# Nanobody variants against a DUF503 domain-containing protein

Target, a DUF503 domain-containing protein from an Acidobacteriota bacterium: MSSMIIGVCMLEFHLPACRSLKGKRKFLSSFRTRLSNKFNVAVSEVDHHDRWQRTTIGLVSLASGREPIDRMFQKILGEAERQSDAQLISVSVEFL

Starting nanobody binder, numbered sequentially along its chain: QVQLVESGGGLVQAGDSLRLACAASGITSSIDTMGWFRQAPGKEREYIARIRISDGDTYYADSVKGRYTISRDNAKNTAYLQMNSLKPEDTANYYCAALVRDPLPGGYTMHLYWGQGTQVTVSS

Backbone model:
């Protein structure tokens, strides 16, 4: 177990043009699918389920070291920063 | 405390250029990304451009591609927005934003900060 590191990343987005829960779910589904196809990461909405214009997405991954997970999170942040319909307003990263 | 101060706004005619600057101060850690948004009266705020400080990677909204260029001066914690071929529909209050990284013992956090805005008015 000394070589198992768990990385947790929380992404908070503001969705200024979103007008419905259906529109929000479309964004979440698209973003989750793109991340899951490219990266070894579990992805879920973890807060603001009832808000149209706000979401917190949780990401979890594990590896034998912190650096591979953080490199992956940095690429994911790049994806998040390129979302024209969603503003990344805060990030939290923790390694366990 | 983190502060972002925009400058360079003003009144110009269609076809003119302007250069906006956003200077960040009170940074105790590092800036991950700086960017620009705009809001015209009665409209939603529009994300228009950003630059990642570490590697210079850029993004532009379709509405400004080819006309606007974002750049950075890391020594001054400043981002610039060069706006060319301005049109009346570019009239808006332009806001700078920065995503600031703060290290923690077991990771880090990042938070988005906003400037107060600088007005750009393009007359026909």
């Amino acid at each position: 177990m000394s070589s198992m590191i768990i990385g947790v990343c929380m992404l908070e987005f503001h969705l200024p043009a979103c007008r419905s829960l259906k529109g929000k779910r479309k964004f979440l589904s698209s973003f989750r699918t793109r991340l899951s196809n490219k990266f070894n990461v579990a992805v879920s909405e973890v807060d603001h389920h009832d808000r149209w214009q706000r979401t917190t997405i949780g990401l979890v991954s594990l590896a034998s070291g912190r650096e591979p997970i953080d490199r992956m999170f940095q690429k994911i942040l790049g994806e998040a920063e390129r979302q024209s319909d969603a503003q990344l307003i805060s990030v939290s990263v923790e390694f366990l | 405390q983190v502060q972002l101060v925009e400058s360079g706004g003003g009144l110009v005619q269609a076809g003119d250029s302007l250069r906006l600057a956003c200077a960040a101060s009170g940074i105790t850690s590092s800036i991950d990304t700086m960017g620009w948004f705009r809001q015209a009266p009665g409209k939603e705020r529009e994300y228009i451009a950003r630059i990642r400080i570490s590697d210079g990677d850029t993004y532009y909204a379709d509405s400004v591609k080819g006309r606007y260029t974002i750049s950075r001066d890391n020594a001054k914690n400043t981002a610039y927005l060069q706006m060319n071929s301005l049109k009346p529909e570019d009239t808006a209050n332009y806001y700078c934003a920065a995503l600031v990284r703060d290290p923690l013992p077991g990771g880090y956090t990042m938070h988005l900060y906003w400037g107060q805005g600088t007005q750009v008015t393009v007359s026909s």

All structures and binding outcomes here are computed predictions, not measurements.

## Variant 1

Q: Does swapping in Thr33Ser and Arg101Lys raise, lower or preserve the nanobody's predicted binding?

A: It raises it, and both swaps carry forward. In CDR1, the smaller Ser33 keeps threonine's hydrogen bond to target Glu81, and binder Arg50 now packs against that glutamate. In CDR3, Lys101 only grazes target Gln74, which arginine hydrogen-bonded. A closer fit around Glu81 may explain the gain, but neither swap is tested alone.

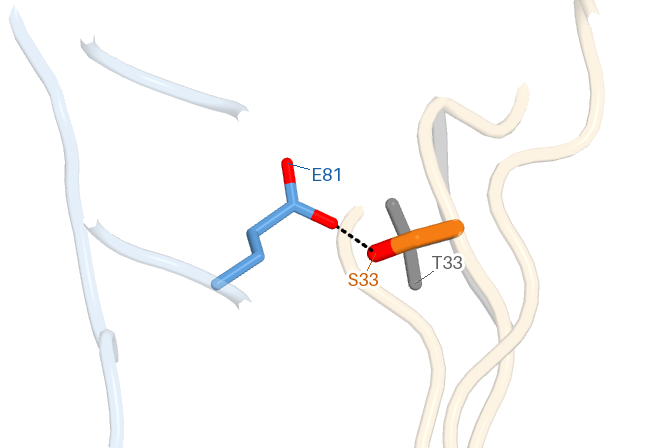
Thr33Ser beside target Glu81, with the old side chain gray, the new one orange and target residues blue. In every panel, a dashed line is a polar contact in that particular model; the text follows the consensus of the predictions, so the two can differ.

## Variant 2

Q: What is the predicted binding consequence of Pro105Ala?

A: Decline. It is a large one, with no reliable binding pose. Binder Pro105 in CDR3 only brushes target Arg66, so contacts do not explain the loss. Its rigid ring may help shape the loop.

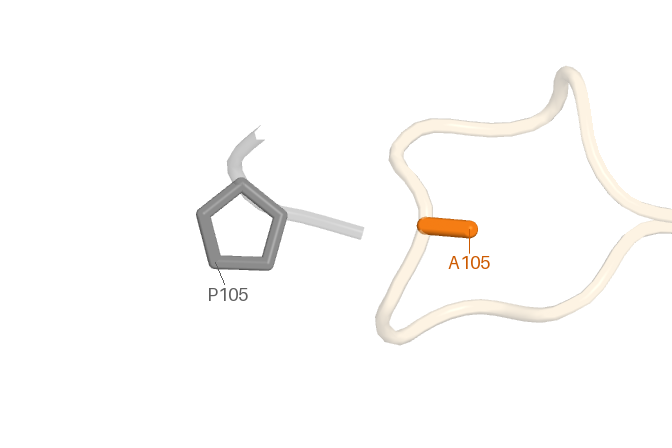
Pro105Ala, overlaid on the earlier design's pose, with no target residue close enough to draw.

## Variant 3

Q: Is the Lys101Tyr and Tyr108Ser variant predicted to bind better than the best design so far?

A: No, far worse, and its placement is uncertain. Binder Lys101 contributes little contact, but Tyr108 in CDR3 hydrogen-bonds to target Asp70 and Gln74, packs against Asp70 and Val93, and pairs backbones with Val93. Serine is probably too short to bridge that helix and strand, though the bulky Tyr101 may also hurt.

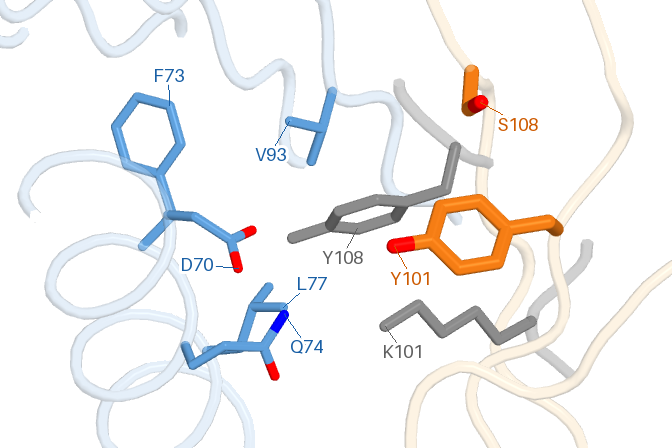
Tyr108Ser and Lys101Tyr near target Asp70, Phe73, Gln74, Leu77 and Val93.

## Variant 4

Q: Can you tell me whether Pro105Gly damages the interface?

A: Yes, predicted binding suffers badly, and no convincing pose emerges. Glycine, like alanine, frees a backbone that proline restrains. Both results suggest that binder Pro105 matters for loop shape more than for its faint contact with target Arg66.

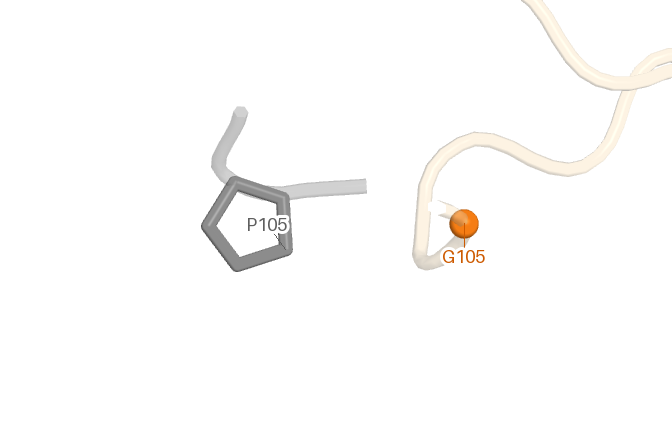
Pro105Gly, overlaid on the earlier design's pose, with no target residue within drawing range.

## Variant 5

Q: Do Tyr108Lys and Thr109Glu raise, lower or preserve predicted binding?

A: They lower it sharply, leaving no dependable pose. Lysine could in principle pair with target Asp70, but lacks the tyrosine ring that packs on Val93. Glutamate adds a charge where binder Thr109 rests on target Ser92. Either swap could contribute.

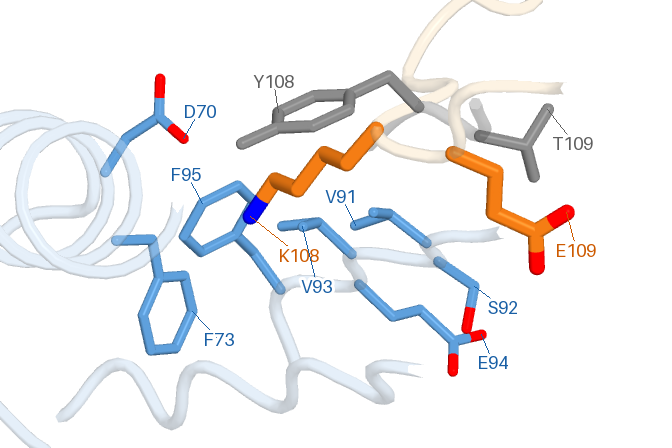
Tyr108Lys and Thr109Glu, overlaid on the earlier pose, near target Asp70, Phe73 and Val91 through Phe95.

## Variant 6

Q: What verdict describes the predicted effect of Tyr108Leu with Thr109Ser?

A: Decline. The drop is steep and the pose unresolved. Leucine is hydrophobic but cannot make tyrosine's side-chain hydrogen bonds to target Asp70 and Gln74. Serine only trims a methyl group beside target Ser92, so losing the binder's tyrosine is the likelier cause.

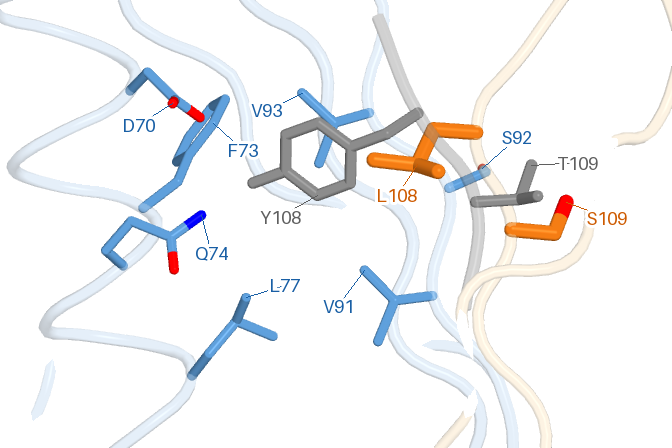
Tyr108Leu and Thr109Ser, overlaid on the earlier pose, near target Asp70, Gln74, Ser92 and Val93.

## Variant 7

Q: Is the Ser33Thr and Met110Leu variant predicted to be the better binder?

A: No, it is predicted worse. In CDR3, Met110 packs on target Leu77 and Val91. The shorter leucine keeps the packing and backbone bond with Val91 but loses Leu77, suggesting that reach matters. The restored Thr33 now scarcely meets target Glu81. Binder Arg50 also stops packing on Glu81, and binder Arg45 loses a hydrogen bond to target Gln87, so the cost may be shared.

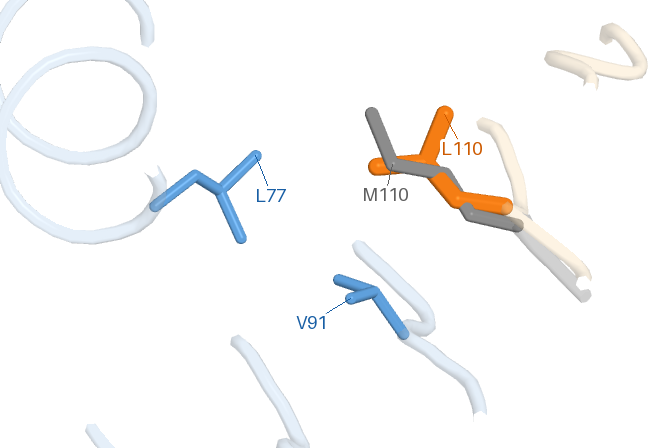
Met110Leu beside target Leu77 and Val91.

## Variant 8

Q: Would you expect Ser33Phe with Tyr108Val to damage the interface?

A: Yes, predicted binding suffers greatly, with no trustworthy pose. Phenylalanine has no hydroxyl to replace serine's bond to target Glu81. Valine offers neither tyrosine's reach nor its bonds to target Asp70 and Gln74. The two losses cannot be separated.

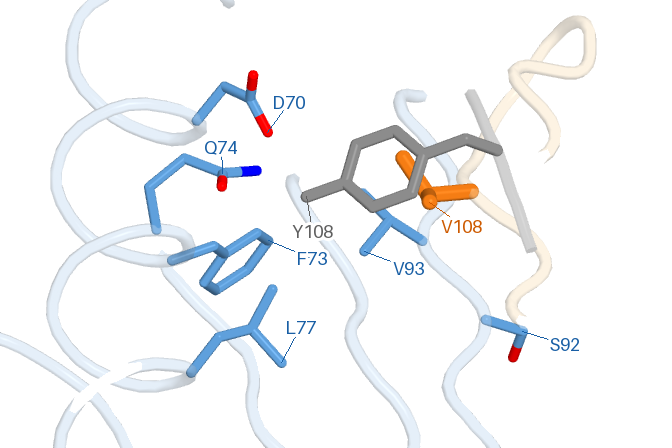
Tyr108Val, overlaid on the earlier pose, near target Asp70, Phe73, Gln74 and Val93.

## Variant 9

Q: Do Tyr59Ile and Gly106Arg raise, lower or preserve predicted binding?

A: They raise it, and both join the best design so far. In CDR2, Ile59 packs on target Arg82 as tyrosine did. In CDR3, Arg106 keeps glycine's backbone hydrogen bond with target Phe95 and adds a salt bridge to Glu94. That charge pair is a plausible benefit, although isoleucine may also contribute.

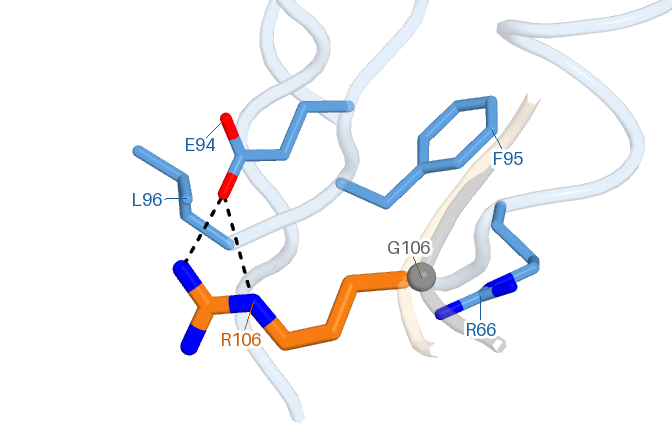
Gly106Arg near target Arg66, Glu94, Phe95 and Leu96.

## Variant 10

Q: How does predicted binding respond to Lys101Leu and Met110Phe?

A: Decline. The fall is large, and the binder cannot be placed with confidence. A rigid ring may fit poorly where flexible Met110 lies against target Leu77 and Val91. Leucine also removes the binder's charge near target Gln74, so phenylalanine alone cannot be blamed.

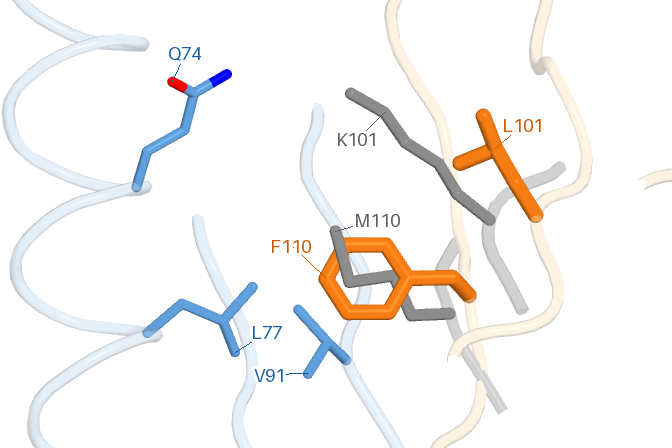
Met110Phe and Lys101Leu near target Gln74, Leu77 and Val91.

## Variant 11

Q: Is Tyr108Gln predicted to give a better binder?

A: No, a far worse one, without a credible pose. This swap isolates binder position 108. Glutamine can form hydrogen bonds, yet does not stand in for tyrosine against target Asp70, Gln74 and Val93. Together with the serine, lysine, leucine and valine variants, this suggests a need for both ring and hydroxyl.

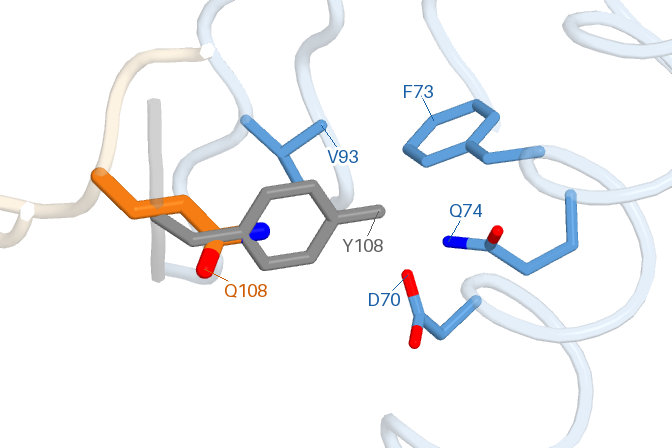
Tyr108Gln, overlaid on the earlier pose, near target Asp70, Phe73, Gln74 and Val93.

## Variant 12

Q: Can you say whether Asp32Tyr damages the interface?

A: It likely benefits binding instead, and is carried forward. Binder Asp32 in CDR1 places a negative charge near target Glu81. Tyrosine removes that charge and packs on target Leu77, so the predicted gain probably combines less repulsion with new hydrophobic contact.

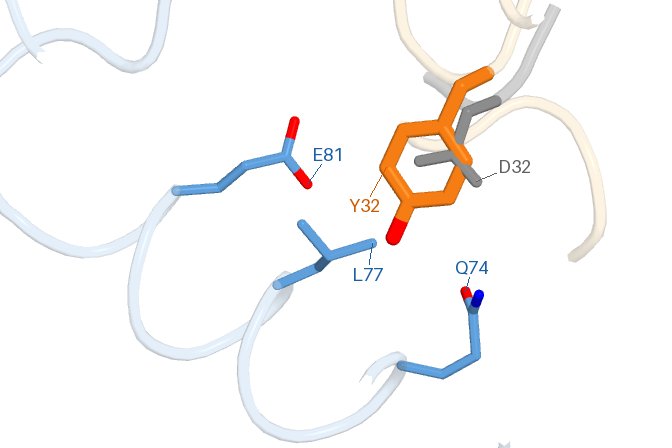
Asp32Tyr near target Gln74, Leu77 and Glu81.

## Variant 13

Q: Do Tyr32Lys and Arg50His raise, lower or preserve predicted binding?

A: They lower it greatly. Lys32 gives up the packing on target Leu77 and finds no lasting partner. In CDR2, His50 still packs on target Glu81 and bonds to its backbone, but arginine's salt bridge is gone. Binder Ile59 and Trp114 lose their packing on target Glu81 and Gln87, respectively, and binder Arg52 comes near the like-charged target Arg82. Both swaps plausibly cost something.

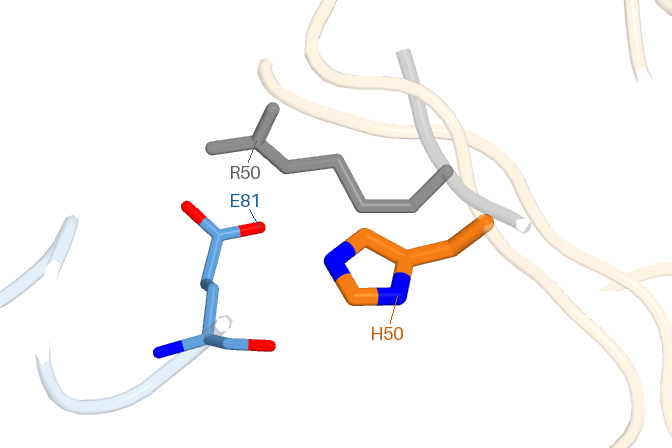
Arg50His beside target Glu81.

## Variant 14

Q: Which verdict sums up the predicted effect of Ser33Asp and Leu99Val?

A: Decline. It is again large. Asp33 replaces a hydrogen bond to target Glu81 with a like charge, probably a repulsive one. In CDR3, Leu99 lightly touches target Glu81, Leu88 and Ile89, while valine grazes only Glu81. Binder Leu112 gains packing on target Leu88, but binder Phe37, Glu44 and Arg50 lose, in turn, packing on target Gln87, a salt bridge to Arg19 and packing on Glu81.

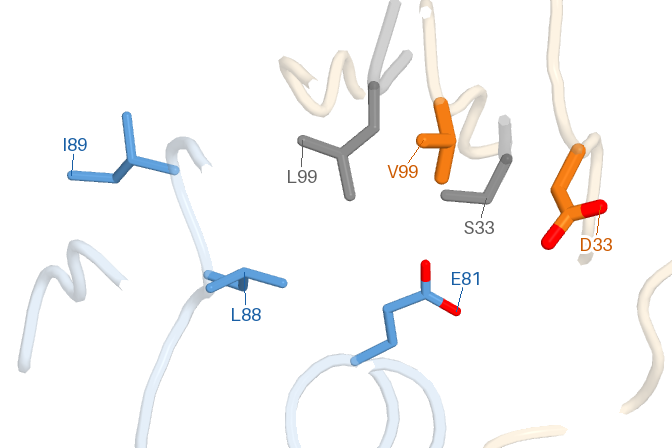
Ser33Asp and Leu99Val near target Glu81, Leu88 and Ile89.

## Variant 15

Q: Is the Tyr32Arg and Leu99Gly variant predicted to bind better?

A: No, far worse. Neither new residue holds a stable contact, so the packing on target Leu77 and leucine's light contacts vanish. Binder Ser33 and Arg50 lose their hydrogen bond and packing with target Glu81, Arg50 nears the positive target Arg82, and binder Glu44 loses its salt bridge to target Arg19. Leu99 may support the surrounding interface, but both variants that shrink it carry another swap.

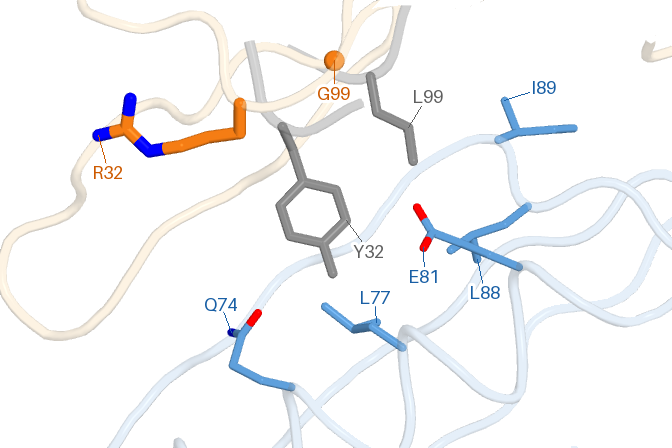
Tyr32Arg and Leu99Gly near target Leu77, Glu81, Leu88 and Ile89.

## Variant 16

Q: Could you tell me whether His111Gln damages the interface?

A: No, predicted binding holds about level, and the swap is not kept. Binder His111 in CDR3 skims target Ile89 and Ser90. Glutamine adds a hydrogen bond to the Ile89 backbone, while binder Arg106 stops packing on target Glu94. These changes may offset each other.

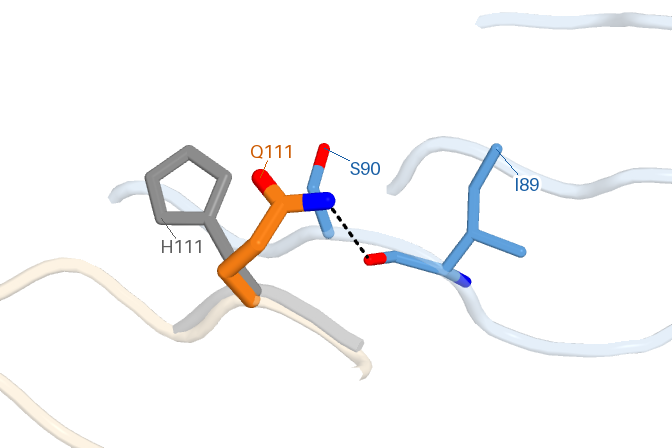
His111Gln beside target Ile89 and Ser90.

## Variant 17

Q: Does Thr109Leu raise, lower or preserve predicted binding?

A: It roughly preserves it, so the best design so far stays. Leucine packs on target Ser92 just as threonine does, suggesting that binder position 109 needs no hydroxyl and gains little from extra bulk.

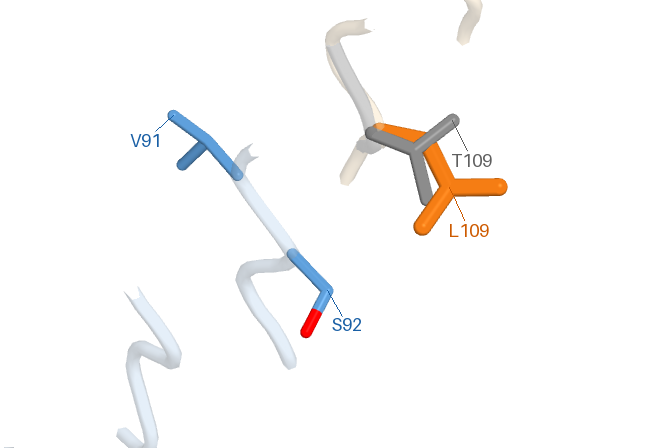
Thr109Leu beside target Val91 and Ser92.

## Variant 18

Q: What does Gly107Ser do to predicted binding?

A: Decline. Binder Gly107 in CDR3 lightly touches target Arg66 and Val93 through Phe95. Serine packs on target Glu94, but binder Arg106 loses its packing and salt bridge there and approaches the like-charged target Arg66. Binder Pro105 gains a backbone hydrogen bond to Arg66, apparently too little to compensate. Glycine may allow a loop shape that a side chain disturbs.

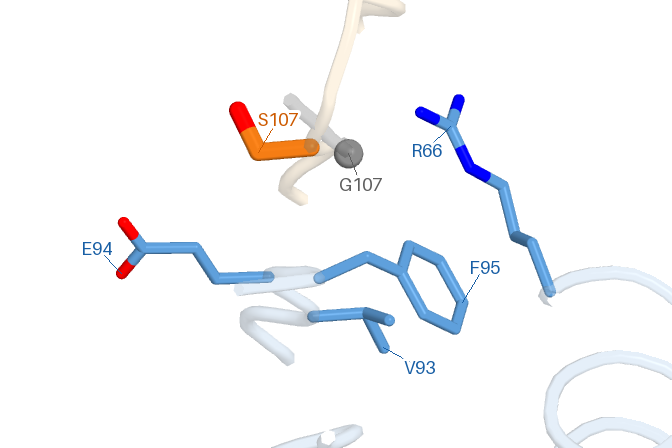
Gly107Ser near target Arg66, Val93, Glu94 and Phe95.

## Variant 19

Q: Is Thr109Ser predicted to make the better binder?

A: No, it is predicted comparable and is not kept. Serine only skims target Val91 and Ser92, and binder Arg106 loses its packing and salt bridge with target Glu94. That bridge therefore seems dispensable, and its loss alone probably does not explain variant 18. The result also points to Tyr108Leu as the main cause of the drop in variant 6.

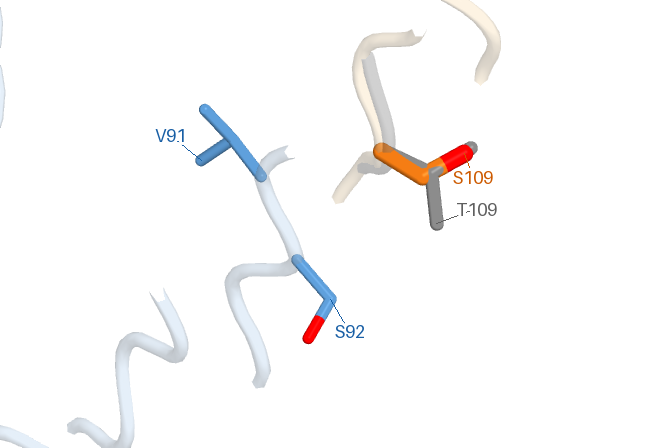
Thr109Ser beside target Val91 and Ser92.

## What the target wants

The best design overall, from variant 12, carries Asp32Tyr, Thr33Ser, Tyr59Ile, Arg101Lys and Gly106Arg. It has a confidently modelled interface and is predicted to bind far better than the start.

Final sequence: QVQLVESGGGLVQAGDSLRLACAASGITSSIYSMGWFRQAPGKEREYIARIRISDGDTIYADSVKGRYTISRDNAKNTAYLQMNSLKPEDTANYYCAALVKDPLPRGYTMHLYWGQGTQVTVSS

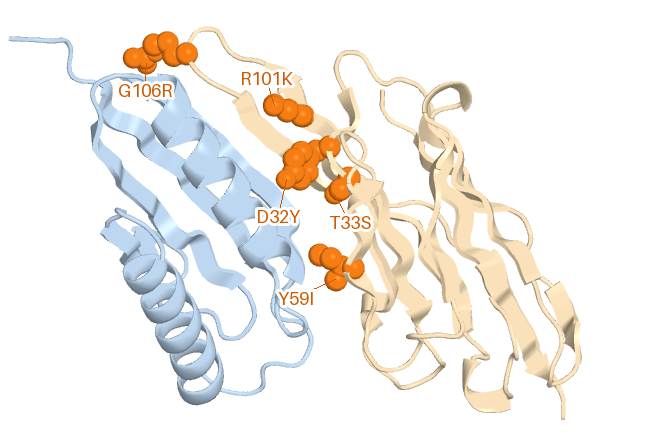
The final complex, with the target pale blue, the binder pale orange and side chains that differ from the start as orange spheres.

The predictions favor a CDR3 that pairs with the target's strand, using the backbones of binder residues 106, 108, 110 and 112 against target Phe95, Val93, Val91 and Ile89. Binder Tyr108 and Met110 link that strand to the neighboring helix, one with a ring and hydroxyl, the other with a long, flexible hydrophobic chain. Binder Pro105 and Gly107 appear to maintain the loop's shape, while position 109 accepts threonine, leucine or serine, and 111 histidine or glutamine.

Along the helix, the predictions favor binder Tyr32 against target Leu77, with a small hydroxyl side chain at binder position 33 and arginine at 50 meeting target Glu81. Binder Ile59 packs on target Glu81 and Arg82, and binder Arg106 offers a seemingly optional charge pair with target Glu94. From the framework, Phe37 and Trp114 rest on target Gln87, and Glu44 pairs with target Arg19.

They disfavor acidic side chains near target Glu81 and any tested replacement of binder Pro105, Gly107 or Tyr108. On the weaker evidence of paired swaps, they also disfavor a positive charge at binder position 32, a smaller residue at 99, and leucine or phenylalanine at 110.